User: What chemical problem does this site on a bacterial Gfo/Idh/MocA family oxidoreductase pose for a nanobody?

The target: MTLRWGIIGCGDVAERKGGPAIWGVKGSELVAVMRRDATKAEDFARRHGARRWYTKAEELLADPEVNAVYVATPPYLHHHYTVKAAEAGKHVMCEKPMAMNVQQCREMITACKEKGVFFRK

The starting nanobody: QVQLVESGGGLVQPGGSLRLSCAASGIDGDIIRSGWYRQAPGKQRELVARSILAGYTNYADSVKGRFTISRDNDKSTVYLQMNSLKPEDTAVYYCNILTSKRGHRPADESWGQGTQVTVSS

A model of the two together, with the target as the first chain:
């Protein structure tokens, strides 16, 4: 199965940490990136060969070509976006730390399990 | 509109070499990703080689060490150098280019018409 990735929070962490595993690995393709700052989202997409860039995560999650999401926002948003991605039927990779507390971590794992999607930290 | 013209295909004996060229014209913006795909009869199109603006390259496992993707200095022509060719490399090879114009969300994806490569003893 080819993973077609969207990045929610395409900033410095995404570029240095999880991103290379997306654009540097043959089994993965970067399809879309999202960041609130349109100029920075566009620059990231251009530099890393993404097909689309968005300024709202909801737009990225509605993209039918995206089947996996890398959540690289600040940690306090990890739970929110992981749950939203799972609800949209997307596989999830989330940056460290996974969430702000144990309860959030459990909810993230449960959301992915209930939707039958993979979750990786 | 972007037009892609592949050339350099043909019939070659096992162990031989070919260099595919993909000449792009009508580009509005910058090439942010370029690649070569191939499709053998009865099989799905598969990624052979991909290069992104940030400098990463990806190769299918079956061609690593034998194939090299490159671009010319003006960046309007994309190449695939194919060495040590095998019968399993027999396929129609397609050039794929993603171009991006600043201020536009979706990158424009273009495909060539394909060039046949046949490796036969």

Advisor: The surface mixes long, positively charged side chains with acids, aromatic rings and exposed backbone. A binder must accommodate both charges and replace the hydrogen bonds those groups otherwise make with water. All structures and binding effects here are computed, and none is measured. Numbering runs sequentially along each chain, without an antibody scheme.

User: What happens with L53R and R105P together?

Advisor: In the binder's CDR2, Leu53 rests against target Arg47. In CDR3, Arg105 lies on target Trp53 and forms a salt bridge with target Glu59. The design ranks better and becomes the current lead. The new arginine keeps the Arg47 contact despite the nearby positive charge of target Arg46, while proline stays on Trp53 without the bridge. Proline may stiffen the loop, but neither substitution can be credited alone.

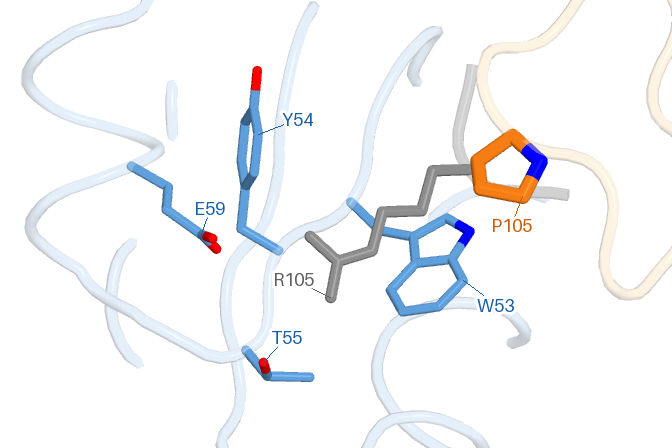
R105P beside target Trp53 and Glu59, with the old side chain gray, the new one orange and target residues blue. Only one of the repeated predictions is pictured each time, with dashes for its possible hydrogen bonds; the text counts only contacts that most of the models share.

User: What about adding D30H and R50K?

Advisor: Binder Asp30, in CDR1, forms a salt bridge with target Arg46, and binder Arg50, in CDR2, hydrogen-bonds to the backbone of target Ser28. This pair is predicted to bind far more weakly and is dropped. The complex cannot be placed reliably, so its contacts are unknown. Histidine lacks the negative charge and lysine has fewer hydrogen-bonding options than arginine; either could matter.

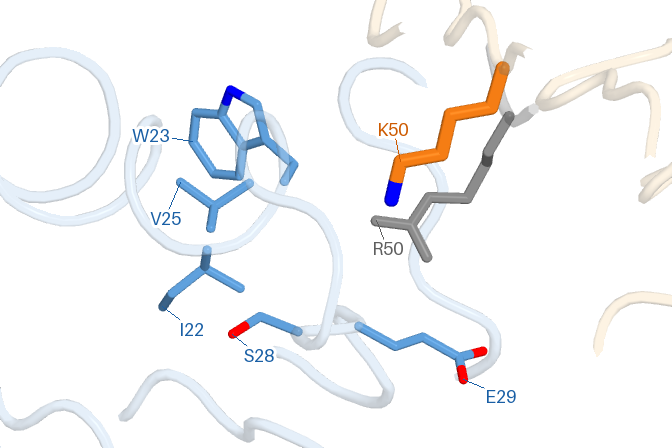
R50K near target Trp23, Val25 and Ser28.

User: How do R53E and R102Y fare?

Advisor: Both binder arginines sit near target Arg46. Arg53 touches target Arg47, while Arg102, in CDR3, contacts target Glu42 and Arg46 and pairs with Asp43. The design ranks worse, leaving the lead unchanged. Glutamate still touches Arg47, and tyrosine hydrogen-bonds to Arg46, but the Asp43 bridge disappears and binder Asp30 loses its close fit against Arg46. Those losses may outweigh any relief from charge repulsion.

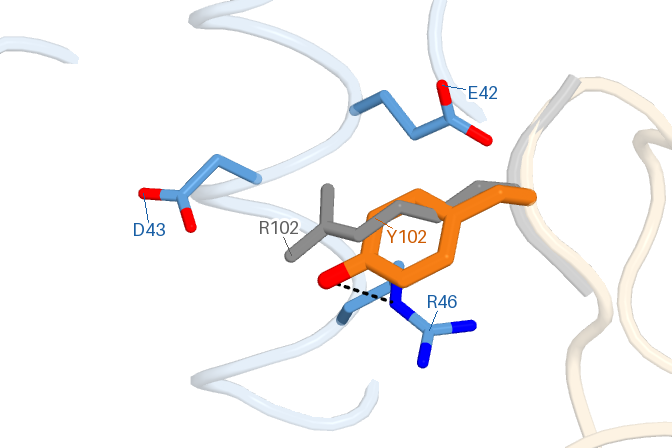
R102Y with target Glu42, Asp43 and Arg46.

User: And P106V?

Advisor: Binder Pro106, in CDR3, lies against target Arg51 and Arg52. The valine version is expected to be a stronger binder and takes over as the current lead. Valine only grazes those arginines, and binder Arg102 loses its Asp43 bridge, but binder Pro105 gains a backbone hydrogen bond with target Trp53. Removing the proline ring plausibly lets the loop align better with the target's strand.

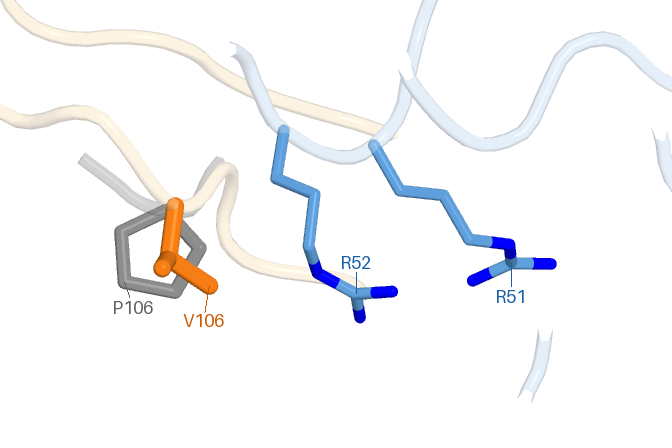
P106V beside target Arg51 and Arg52.

User: What does S100V do?

Advisor: Binder Ser100, in CDR3, touches target Arg46 and hydrogen-bonds to it through both backbone and side chain. Binding is predicted to be worse, so serine stays. Valine retains the backbone bond and the contact but has no hydroxyl, and binder Arg102 loses a salt bridge with target Glu42. A new bond from binder His104 to target Trp53 apparently cannot compensate.

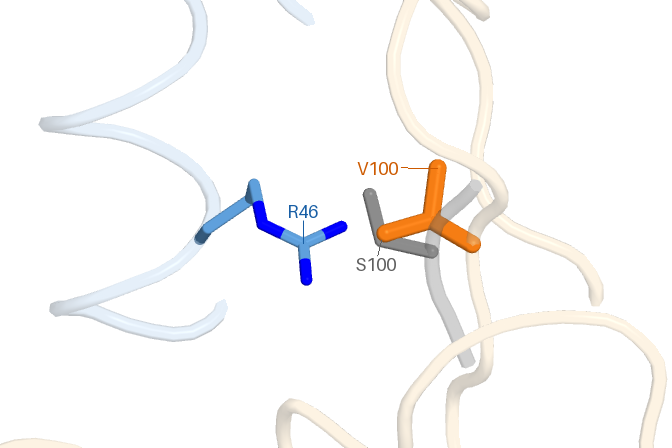
S100V next to target Arg46.

User: What comes of I52N with N58V?

Advisor: In CDR2, binder Ile52 touches target Trp23 and His48. Binder Asn58 contacts target Gly24 and hydrogen-bonds to the backbone of Trp23 and Val25. The combination is predicted to bind more tightly and becomes the current lead. Asn52 keeps only His48, while Val58 covers target Gly24, Val25 and Lys26. Binder Arg50 now bonds to the Trp23 backbone, binder Arg53 gains a backbone bond with target Arg47, and binder Arg102 regains Asp43. This reorganization may explain the gain, though the substitutions' shares are unknown.

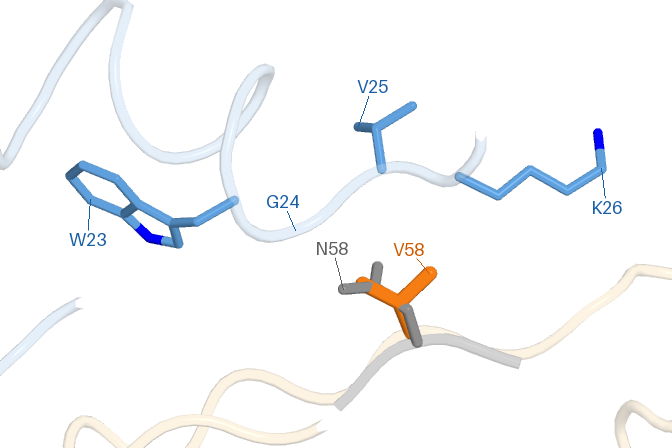
N58V along target Trp23, Gly24, Val25 and Lys26.

User: How about R33F and L98Y?

Advisor: Binder Arg33, in CDR1, forms a salt bridge with target Glu29 and bonds to the backbone of target Gly49, though it sits near the like charge of target Arg51. Binder Leu98, in CDR3, leans on Arg51. The design ranks far worse and is set aside. Phenylalanine merely brushes Gly49. Tyrosine hydrogen-bonds to Arg51, but binder Glu109 loses its bridge there, and binder Arg53 its backbone bond. Losing both salt bridges is a plausible cause.

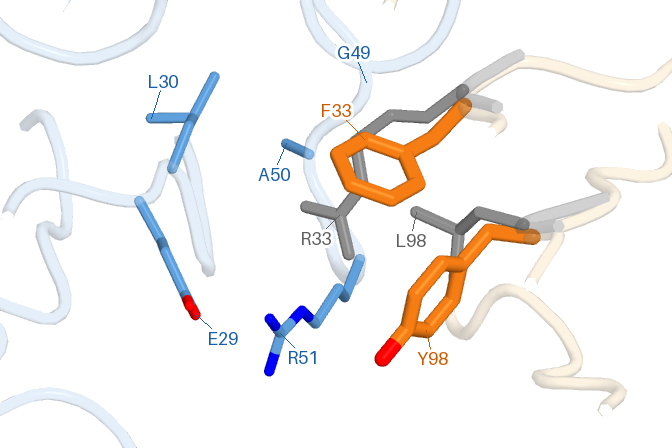
R33F and L98Y around target Glu29, Gly49 and Arg51.

User: What follows from N52T?

Advisor: Binder Asn52 touches target His48. Predicted binding is about the same, and the lead keeps asparagine. Threonine maintains that contact, while binder Ala54 moves against target Arg47 and binder Arg53 loses its backbone bond to it. Either small polar residue seems to fit.

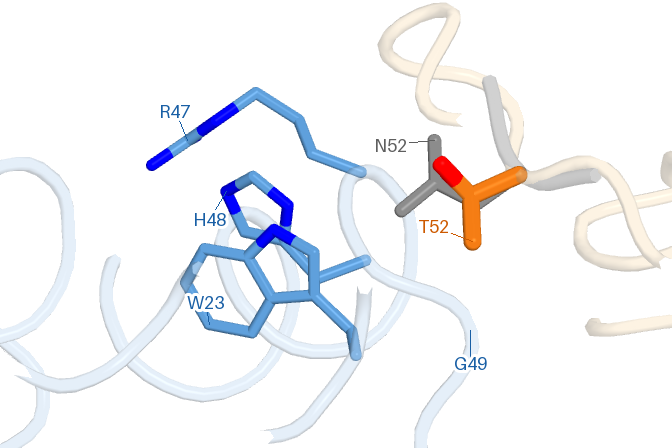
N52T near target Trp23, Arg47 and His48.

User: And L98T?

Advisor: Binder Leu98 offers a nonpolar surface to target Arg51. With threonine, the nanobody is expected to be a weaker binder, so leucine remains. The shorter side chain hardly reaches Arg51, and binder Arg33 loses its bond to target Gly49. Leucine probably fills this space and helps position its neighbor.

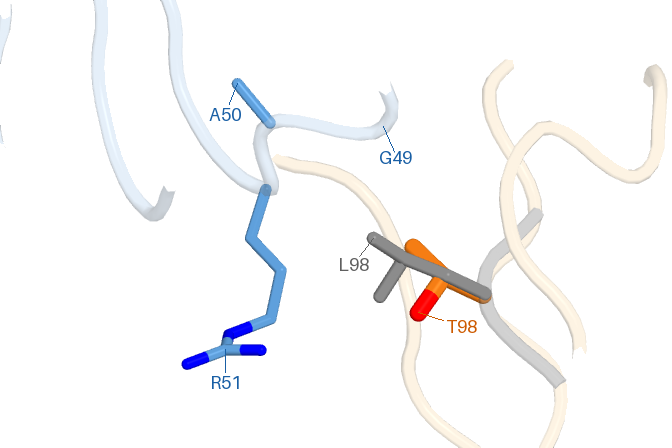
L98T beside target Gly49, Ala50 and Arg51.

User: What about L98K?

Advisor: It replaces the same binder leucine against target Arg51. This design ranks worse and is not kept. Lysine makes a salt bridge with target Glu29 but leaves Arg51, while binder Arg33 and Arg50 lose their bonds to target Gly49 and Trp23, respectively. The new charge may compete with Arg33 for Glu29, and it apparently cannot replace leucine's fit.

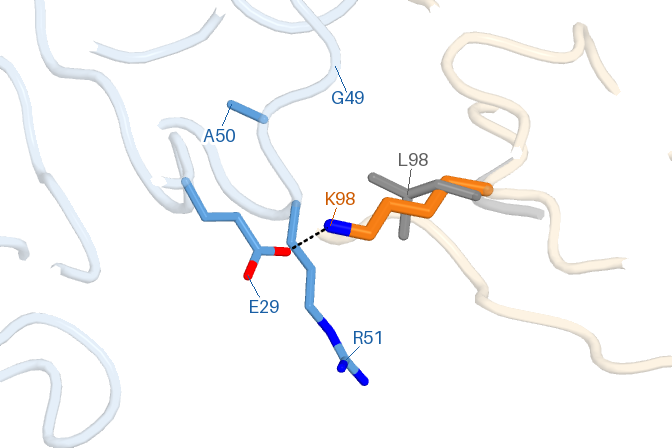
L98K with target Glu29, Gly49 and Arg51.

User: How does N52Y compare?

Advisor: Binder Asn52 has only target His48 as a partner. The tyrosine design is predicted to bind more weakly, and the lead stands. The ring contacts target Trp23, His48 and Gly49, and the residue bonds to the Trp23 backbone. However, binder Arg50 loses its own bond there, and binder Arg33 loses its Gly49 bond and its close fit against target Glu29. The bulk seems to displace useful interactions.

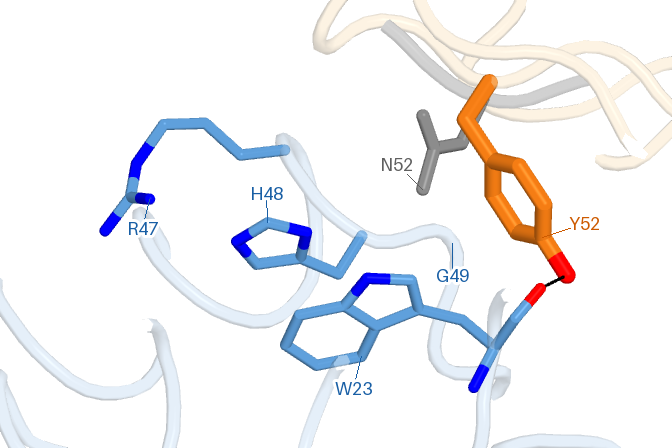
N52Y among target Trp23, His48 and Gly49.

User: What happens with I32F and L98Q?

Advisor: Binder Ile32, in CDR1, rests on target Arg46 and Gly49, and binder Leu98 on target Arg51. Predicted binding is far worse, and neither is carried forward. Both replacements keep those partners, while binder Arg102 no longer lies against Arg46. The contacts do little to explain so large a drop; crowding by the ring or burial of the amide is possible.

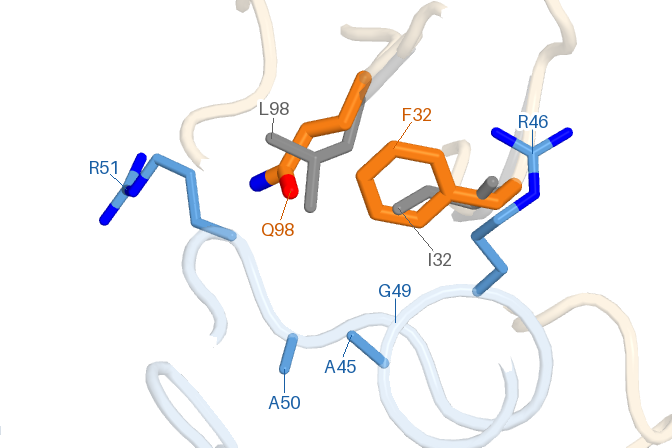
I32F and L98Q near target Arg46, Gly49 and Arg51.

User: What about T57Q with E109D?

Advisor: Binder Thr57, in CDR2, just grazes target Gly24, and binder Glu109, in CDR3, pairs with target Arg51. The design ranks about level with the current lead, which is retained. Glutamine finds no lasting contact, and aspartate preserves the salt bridge. This suggests that either acid can serve.

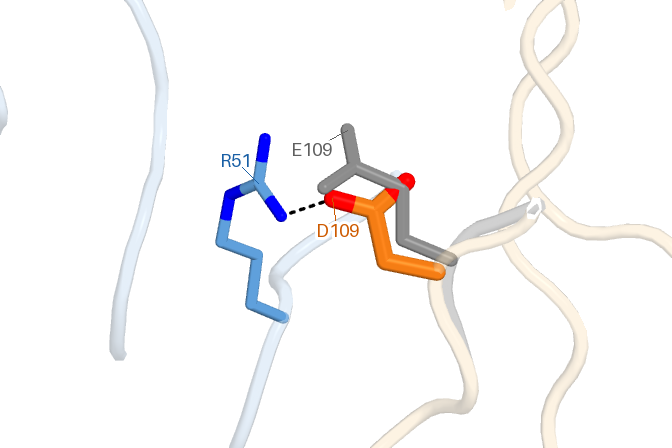
E109D beside target Arg51.

User: And I32V?

Advisor: Binder Ile32 sits against target Arg46 and Gly49. Expected binding is essentially unchanged, so isoleucine stays. Valine keeps both contacts, suggesting that the extra carbon is dispensable. Binder Asp61, in the framework, loses its bridge with target Lys26 at no evident cost.

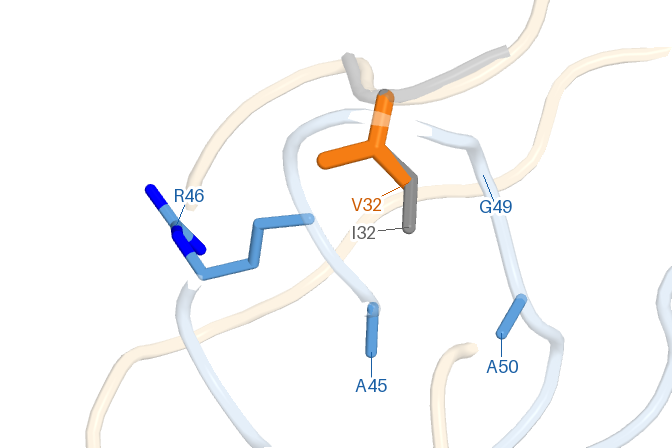
I32V next to target Arg46 and Gly49.

User: How do V58A and Y59N fare?

Advisor: In CDR2, binder Val58 spans target Gly24, Val25 and Lys26, and binder Tyr59 skims Lys26. The pair ranks about the same and is not adopted. Alanine gives up Lys26, asparagine still skims it, and binder Asp61 loses its bridge. New contacts from binder Leu47 to Lys26, and from binder Asn52 and Tyr56 to target His48, may offset this.

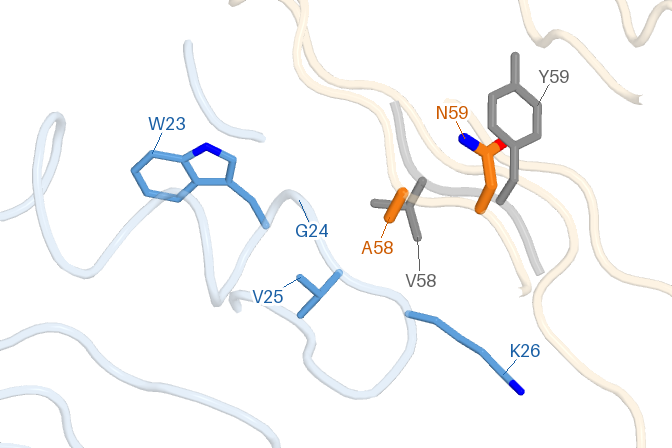
V58A and Y59N along target Gly24, Val25 and Lys26.

User: Which design is best overall?

Advisor: It is the one carrying I52N, L53R, N58V, R105P and P106V. It ranks far better than the start, and its interface is predicted with confidence.

Its sequence: QVQLVESGGGLVQPGGSLRLSCAASGIDGDIIRSGWYRQAPGKQRELVARSNRAGYTVYADSVKGRFTISRDNDKSTVYLQMNSLKPEDTAVYYCNILTSKRGHPVADESWGQGTQVTVSS

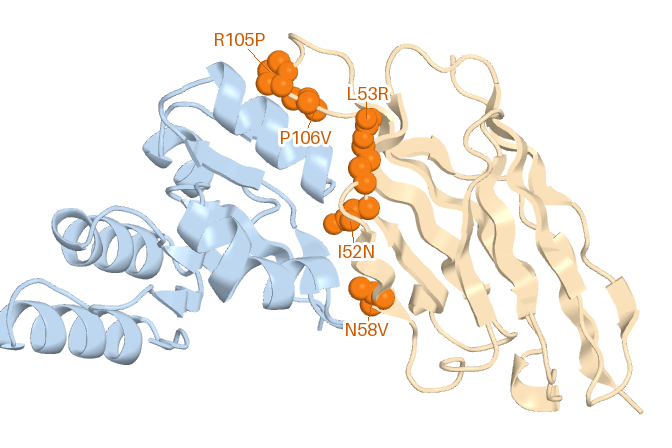
The whole final complex, with the target pale blue, the binder pale orange and side chains that differ from the start as orange spheres.

User: What does this target want from a binder?

Advisor: The predictions favor meeting target Arg46 with an acid at binder position 30, a small hydroxyl at 100 and a branched aliphatic residue at 32. At target Arg51, they favor binder Leu98 and an acid at 109. Binder Arg33 and Arg102 reach target acids despite nearby positive charges, and binder Arg50 bonds to exposed backbone. The evidence for 30, 33, 50, 102 and 109 comes only from paired substitutions.

Backbone pairing also appears to carry the interface: binder Arg53 and Ala54 with target Arg47, and binder Pro105 and Ala107 with target Trp53 and Arg51, with valine preferred to proline at binder 106. Binder position 52 suits a small polar residue, while 57 to 59 look tolerant.

The predictions argue against a bulky ring at 52, a shorter or charged replacement for Leu98, and removing the hydroxyl at 100. They also discourage adding a contact at the expense of neighboring hydrogen bonds and salt bridges.